Q: What is the target, and where does the binder sit?

A: It is YehT, a probable transcriptional regulatory protein from Bacillota, possibly just one domain of it. The binder, an antibody Fv, covers a site made mostly of strands and loops. All structures and binding effects here are computed, not observed.

Q: The target sequence is: MNVEIFIDDQYEETTVKIYAKTYSKEIDWIKDQVLGHPQDKITAFAGDNVEILAYKDILRFYGLDNKVYLDTMKTTYTTRLRLYQLEDRLPKKQFIKISRSEIVNLDYVKSLDLSFSGTIALELKNGQVTYVSRRSLKNFKEALGL

The starting binder is: VH: QVQLQQSGPELVRPGASVKMSCKASGYTDTDYVIHWVKQRPGQALEWIGMIISANGHATLNQKFRGKATLNVDKSSNTAYMQLSSLTSEDSAVYYCARITIRVDYWGQGTTLTVSS VL: DIQMTQSPASLSASVGETVTITCRASENIDVYLTWYQQKQGKSPQLLVYNGGRLAEGVPSRFSGSGSGTQFSLKINSLQPEDFGGYFCQHMELNRLTFGGGTKLEVK

In silico complex, binder last:
Amino acid sequence: MNVEIFIDDQYEETTVKIYAKTYSKEIDWIKDQVLGHPQDKITAFAGDNVEILAYKDILRFYGLDNKVYLDTMKTTYTTRLRLYQLEDRLPKKQFIKISRSEIVNLDYVKSLDLSFSGTIALELKNGQVTYVSRRSLKNFKEALGL
Amino acid sequence: QVQLQQSGPELVRPGASVKMSCKASGYTDTDYVIHWVKQRPGQALEWIGMIISANGHATLNQKFRGKATLNVDKSSNTAYMQLSSLTSEDSAVYYCARITIRVDYWGQGTTLTVSS
Amino acid sequence: DIQMTQSPASLSASVGETVTITCRASENIDVYLTWYQQKQGKSPQLLVYNGGRLAEGVPSRFSGSGSGTQFSLKINSLQPEDFGGYFCQHMELNRLTFGGGTKLEVK
């Protein structure tokens, strides 16, 4: 891979051009590095502190008292995104809406009870217990291959 | 198997503060949630709040904001509740509980008597 | 916040009778209601969870039923050890809500 840098007053903004024979994974990687690909990260607030969190570190999002919270194994944050925006944004194989108020990261499900009545209770890796609503059962089961 | 051992009974004067403990033992889970519950004699249970051992985040019933403070010492597997500005209305048995998807664990209770 | 309304507040019955205790939620909670027994001076003990599943070691004379907003605990053929307190509970977003309780006394 060759890199050439041109500096001149005629350039009003920094531009990256990629010349390649074929489209490849290397081109995708370069594009993502240049654009600062934010698809796996979210801005979160803990009091006055602002942090950028990776999706892999987030156990769940939930709505309470007109605020949206998220939990990590280290602390609880707020986000300015609404649950419906998070539902659209988050990877659907990793994050599943389990009720109108809660989105869970499947990687942080510790155990579950597939009850005899067709309902599902979850325990998360931080010890929290939550429930899958009847409206969410089909999507939740499909995501787990149940 | 999980056991929750609570601190012994407390007799305190009005206006004082008290700190009671709930020690978890026996089970291999490293991360858990402890709920705190109040019960006055002959009355229903009241939820005070809960604390997440992993991150120390507490959620309180609004009724107990300014009254109760929850803490956890993860190294000793011990949760703490402090009650402040005590009155006779705070005289009760206080339980800690761990609620899972199939079983619950309850401490034996700590009796608090607030007397002049 | 979800409110749990439990009835009756007290109930007298004889050994061998069948009793029913009810709990009403102010909103739909699917099947996610739990029943506890509490003997005087003792910690609560889990009886029934998720609207109908018996906890381990609970005799089959106990049964829970209901979904949505209306729930019942039924105790068939009361035994002497069944007298005491009973209450329902629901958990949502890590918050517990308790019914007012029922005191079951021997007649």

How are the variants compared?

A: Each is built on and judged against the reference, the best design up to that point. Numbering is sequential along each chain. Binder residues are marked VH or VL, and the rest are the target's.

Q: In VH, CDR-H1 Val33 lies against Gly127 and Gln128, and CDR-H3 Arg102 forms a salt bridge with Asp113. How does predicted affinity change with valine 33 to asparagine plus arginine 102 to histidine?

A: Predicted affinity falls. VH Asn33 hydrogen-bonds to the Gly127 backbone, while VH His102 touches Asp113 without a salt bridge. Histidine is mostly uncharged, which may explain the loss, though either mutation could contribute.

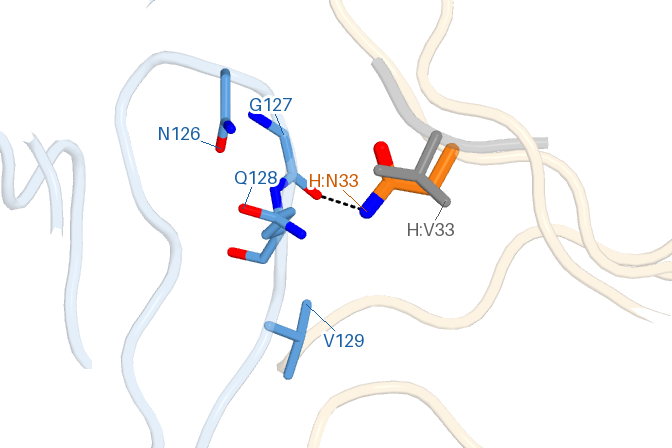
VH valine 33 to asparagine beside target Asn126 to Val129, with the old side chain gray, the new one orange and target residues blue. These views use one predicted model apiece and draw its polar contacts as dashes; the text counts only contacts that most of the models share.

Q: VH Asp29 pairs with Lys110 near the like-charged Glu123, and VH Thr100 grazes Val129. What would you anticipate from aspartate 29 to tryptophan with threonine 100 to histidine?

A: A predicted decline. VH His100 reaches Glu123 and Val129, but VH Trp29 finds no lasting partner, and contacts with Asn126, Gln128 and Leu112 disappear. The added bulk may unsettle neighboring residues.

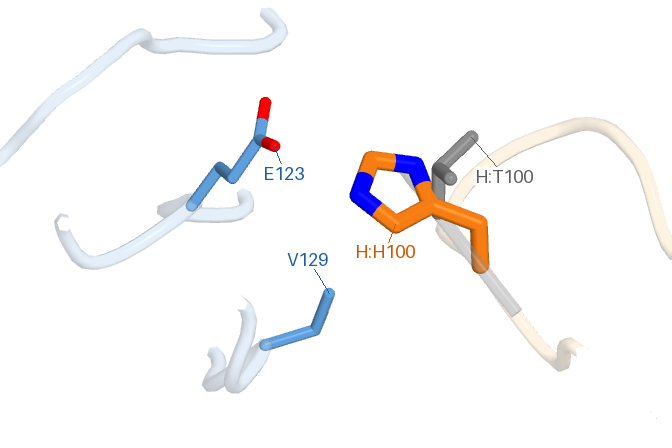
VH threonine 100 to histidine, with target Glu123 and Val129.

Q: In VL, CDR-L2 Gly52 skims Phe116 and CDR-L3 Leu93 rests on Tyr62. Does glycine 52 to aspartate with leucine 93 to serine damage the interface?

A: No, predicted binding holds. VL Asp52 makes no stable contact, and VL Ser93 only brushes Ser101 and Glu102. VL Arg53 leaves Phe116, while a new salt bridge from VH Arg65 to Asp65 may compensate.

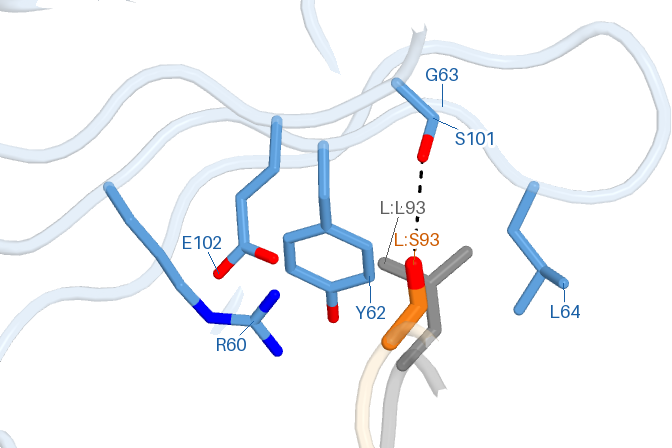
VL leucine 93 to serine, with target Arg60, Tyr62, Leu64, Ser101 and Glu102.

Q: VH Asn55, in CDR-H2, hydrogen-bonds to the Thr72 backbone and touches Lys74 and Thr75. VL Asp30, in CDR-L1, bonds to the Arg134 backbone. Predict the consequence of asparagine 55 to serine with aspartate 30 to lysine.

A: Weaker engagement is predicted. VH Ser55 keeps only Lys74, and VL Lys30 has no consistent partner. Serine may be too short to keep the hydrogen bond, and lysine brings positive charge near an arginine.

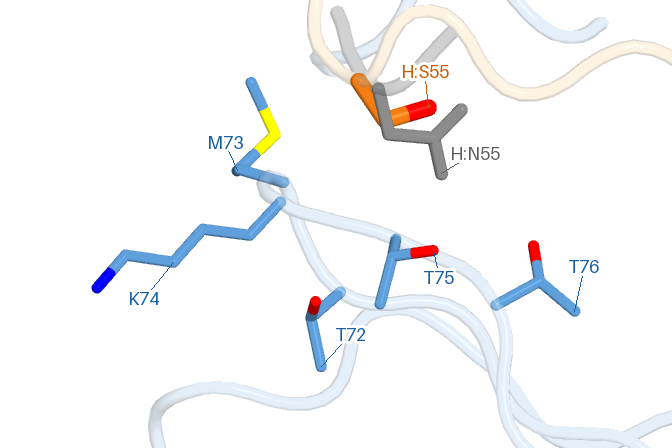
VH asparagine 55 to serine, with target Thr72 to Thr76.

Q: VH Tyr32 lightly touches Asn126 and Gly127, as VH Ile99 does Val129. Does tyrosine 32 to tryptophan with isoleucine 99 to leucine improve binding?

A: No, it is predicted to bind worse. Both new residues keep the same faint contacts, and VL Tyr49 gains Phe116, so the contacts don't explain the decline.

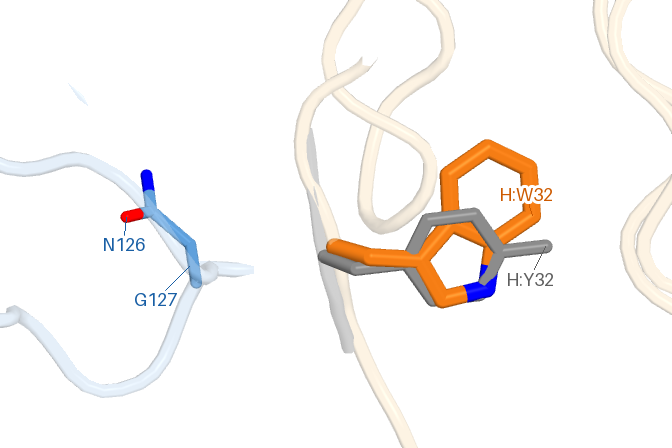
VH tyrosine 32 to tryptophan, with target Asn126 and Gly127.

Q: VH Asn55 bonds to the Thr72 backbone, and VH Ile99 grazes Val129. Does asparagine 55 to isoleucine with isoleucine 99 to threonine push affinity up or down?

A: Far down, in the prediction. VH Ile55 lies along Met73, Lys74 and Thr75, but its side chain cannot hydrogen-bond. VH Thr99 still grazes Val129, while VH Ile101 loses that contact. Both replacements for VH Asn55 lose its bond, suggesting it matters, though neither comes alone.

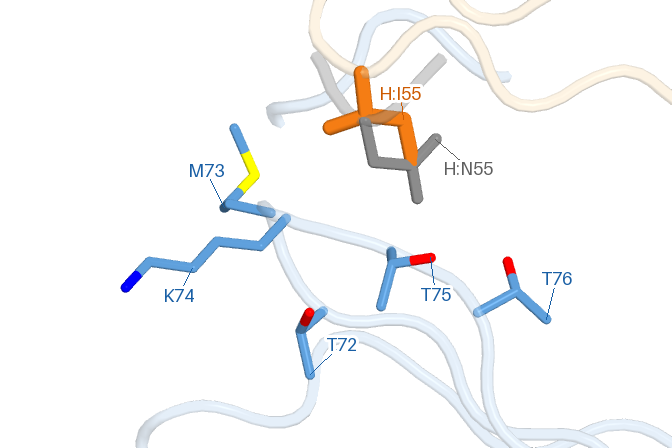
VH asparagine 55 to isoleucine, with target Thr72 to Thr76.

Q: VH Arg98, in CDR-H3, sits near the similarly positive Lys110. Describe the change in predicted affinity from arginine 98 to threonine.

A: Predicted affinity holds steady. VH Thr98 has no persistent target contact. The repulsion goes, but so does the salt bridge from VH Asp29 to Lys110, and the effects may cancel.

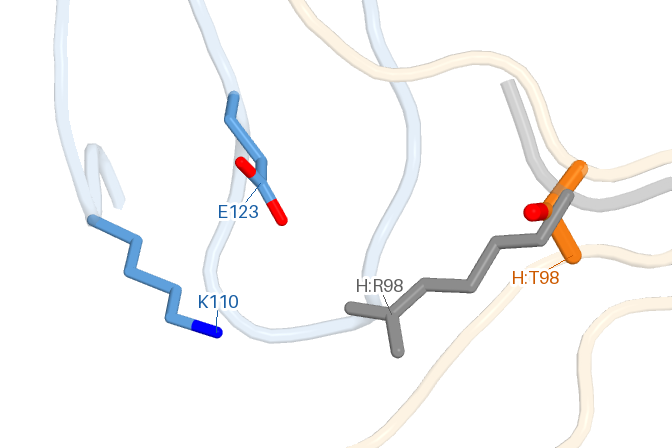
VH arginine 98 to threonine, with target Lys110 and Glu123.

Q: VH Asp31 rests on Asn126, and VH Ala54 just reaches Met73 and Asn126. What would you anticipate from aspartate 31 to arginine with alanine 54 to phenylalanine?

A: A large predicted decline. The complex cannot be placed reliably, so its contacts are unknown. The large side chains may crowd the site, and nearby Lys125 may repel the arginine.

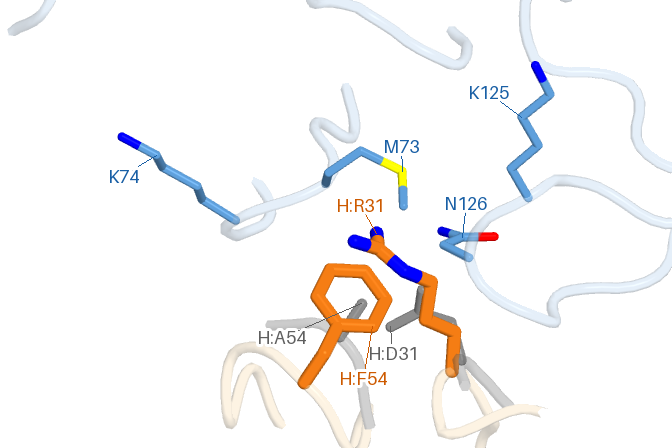
VH aspartate 31 to arginine and alanine 54 to phenylalanine, with target Met73, Lys74, Lys125 and Asn126.

Q: Starting from that same light contact with Met73 and Asn126, does VH alanine 54 to valine damage the interface?

A: No, it is predicted to benefit binding, and this variant becomes the reference. VH Val54 settles against Met73, while VH Asp31 trades its Asn126 contact for a backbone hydrogen bond with Lys110. A modestly larger hydrophobic side chain plausibly fills the space beside the methionine.

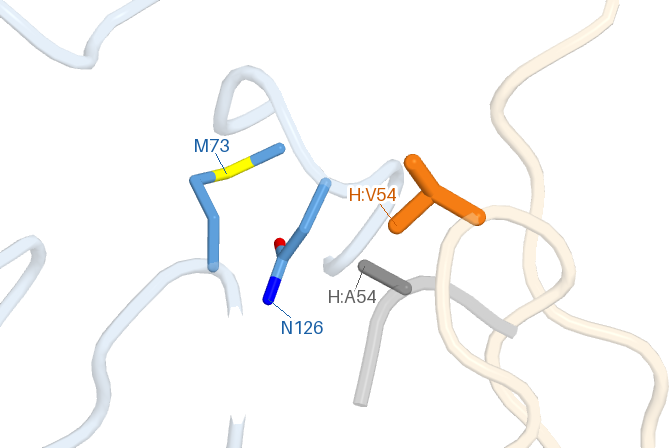
VH alanine 54 to valine, with target Met73 and Asn126.

Q: VH Asp29 pairs with Lys110, and VH Ile52, in CDR-H2, lies against Asn126 and Gln128. Predict the consequence of aspartate 29 to glutamate with isoleucine 52 to proline.

A: Much weaker engagement is expected. VH Glu29 keeps the salt bridge, but VH Pro52 hardly reaches either partner, and VH Asn55 loses a hydrogen bond to the Met73 backbone. Proline may distort the loop, though its effect isn't isolated.

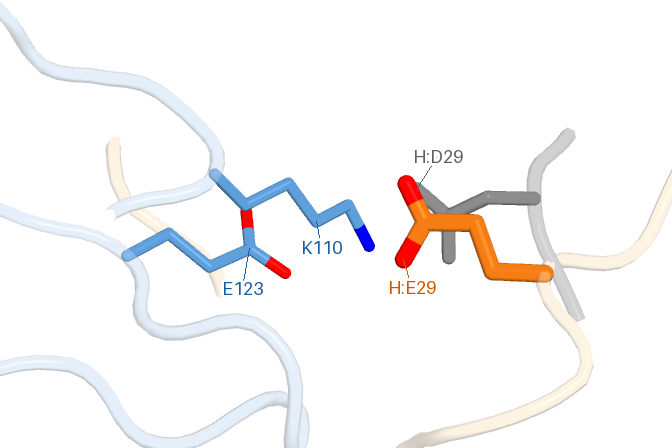
VH aspartate 29 to glutamate, with target Lys110 and Glu123.

Q: VL Tyr32, in CDR-L1, contacts Thr119, Tyr131 and Val132 and hydrogen-bonds to the Ile120 and Val132 backbones. Does tyrosine 32 to serine improve binding?

A: No, predicted binding stays about the same. VL Ser32 only skims Tyr131, but VL Val31 gains Thr119 and VL Tyr49 gains Phe116. Neighbors seem to compensate, so even a well-connected residue can be dispensable.

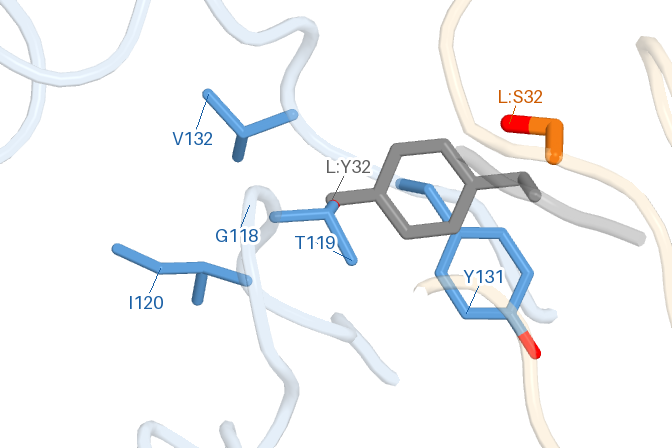
VL tyrosine 32 to serine, with target Thr119, Ile120, Tyr131 and Val132.

Q: VL Tyr32 has those same partners, while VL Gly51, in CDR-L2, has no regular contact. Does tyrosine 32 to isoleucine with glycine 51 to aspartate push affinity up or down?

A: Up, by prediction, making this the reference. VL Ile32 keeps Thr119 and Tyr131. VL Asp51 meets Phe116 and hydrogen-bonds to the Ser117 backbone, and VL Tyr49 and Asn50 also close on Phe116. The fuller grip on this loop may explain the gain, but neither mutation can take sole credit.

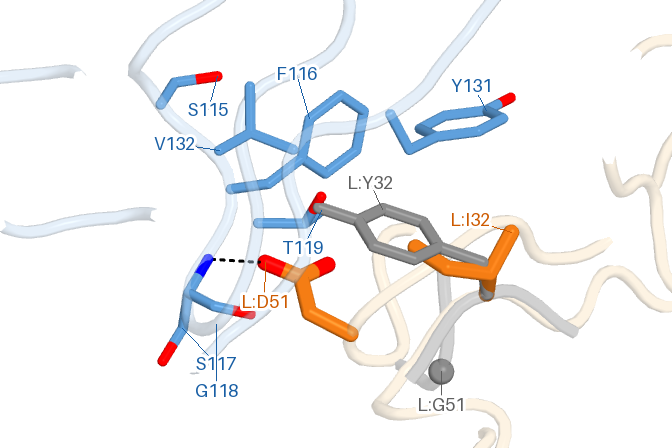
VL tyrosine 32 to isoleucine and glycine 51 to aspartate, with target Ser115 to Thr119, Tyr131 and Val132.

Q: VH His57, in CDR-H2, leans on Thr76. Describe the change in predicted affinity from histidine 57 to tyrosine.

A: Predicted affinity holds steady. VH Tyr57 also leans on Thr76, so either ring seems to serve. A salt bridge from VL Arg53 to Asp113 appears without evident benefit, and the reference stays.

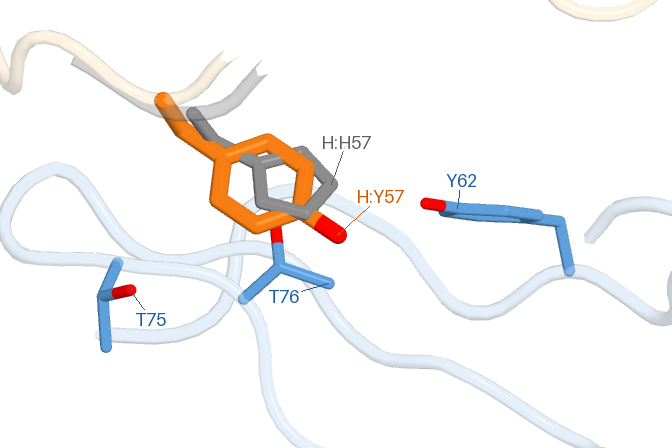
VH histidine 57 to tyrosine, with target Tyr62, Thr75 and Thr76.

Q: VH Asp31 now brushes Lys125, Asn126 and Gly127, and VL Leu93 touches Tyr62 and Glu102. What would you anticipate from aspartate 31 to asparagine with leucine 93 to asparagine?

A: A predicted improvement, and this becomes the reference. VH Asn31 hydrogen-bonds to the Lys125 backbone and rests on Asn126. VL Asn93 keeps Tyr62 and bonds to Arg60 and the Gly63 backbone. Amides both donate and accept hydrogen bonds, which probably suits these polar patches, though the two contributions can't be separated.

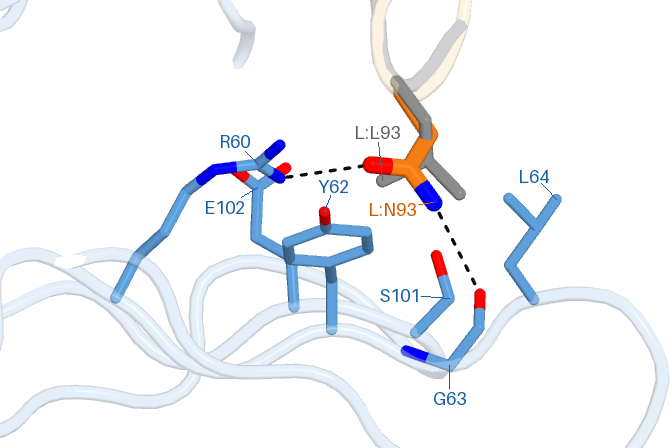
VL leucine 93 to asparagine, with target Arg60, Tyr62, Gly63 and Leu64.

Q: VL Ile32 contacts Thr119 and Tyr131. VL Arg53, in CDR-L2, hydrogen-bonds to the side chain and backbone of Ser115 and touches Phe116. Does isoleucine 32 to tyrosine with arginine 53 to tryptophan damage the interface?

A: Yes, predicted binding suffers badly. VL Tyr32 adds a hydrogen bond to Thr119, but VL Trp53 touches Ser115 and Phe116 without bonding, and VL Asp51 loses Phe116. Earlier references tolerate the tyrosine, so the tryptophan is the likelier cause, though that isn't established.

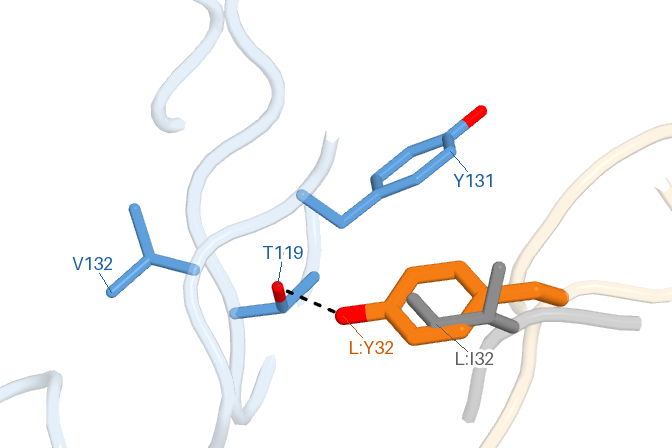
VL isoleucine 32 to tyrosine, with target Thr119, Tyr131 and Val132.

Q: Which design is best overall?

A: The reference carrying VH alanine 54 to valine and aspartate 31 to asparagine, with VL tyrosine 32 to isoleucine, glycine 51 to aspartate and leucine 93 to asparagine. It is predicted to bind far better than the start, with a confidently modelled interface.

Its sequence is: VH: QVQLQQSGPELVRPGASVKMSCKASGYTDTNYVIHWVKQRPGQALEWIGMIISVNGHATLNQKFRGKATLNVDKSSNTAYMQLSSLTSEDSAVYYCARITIRVDYWGQGTTLTVSS VL: DIQMTQSPASLSASVGETVTITCRASENIDVILTWYQQKQGKSPQLLVYNDGRLAEGVPSRFSGSGSGTQFSLKINSLQPEDFGGYFCQHMENNRLTFGGGTKLEVK

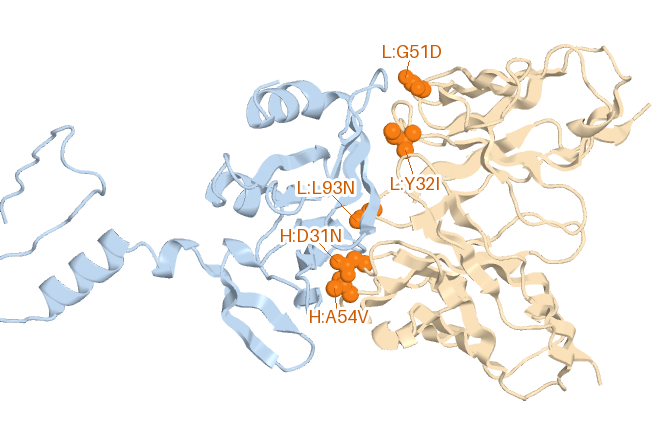
The final complex, with the target pale blue, the binder pale orange and side chains that differ from the start as orange spheres.

Q: What does this target want from a binder?

A: The predictions favor moderately sized hydrophobic side chains: VH Val54 against Met73, the only gain traced to a single mutation, VH Ile52 against Asn126, and VL Ile32 against Thr119 and Tyr131. VH Ile101, never varied, spans Phe116, Ala121, Leu122 and Val129.

Around these, they favor hydrogen-bonding side chains, often aimed at target backbone: VH Asn31 at Lys125, VH Asn55 at Thr72, VL Asp30 at Arg134, VL Asp51 at Ser117, VL Arg53 at Ser115, and VL Asn93 at Arg60 and Gly63. The best design also keeps salt bridges from VH Arg102 to Asp113 and VH Asp29 to Lys110. VH 57 and 98 and VL 32 each tolerate a change.

The predictions disfavor large additions at VH 29, 31, 32 and 54, proline at VH 52, lysine at VL 30, and losing the hydrogen bonds at VH 55 or VL 53. Those warnings come from paired mutations, so blame for any one position remains an inference.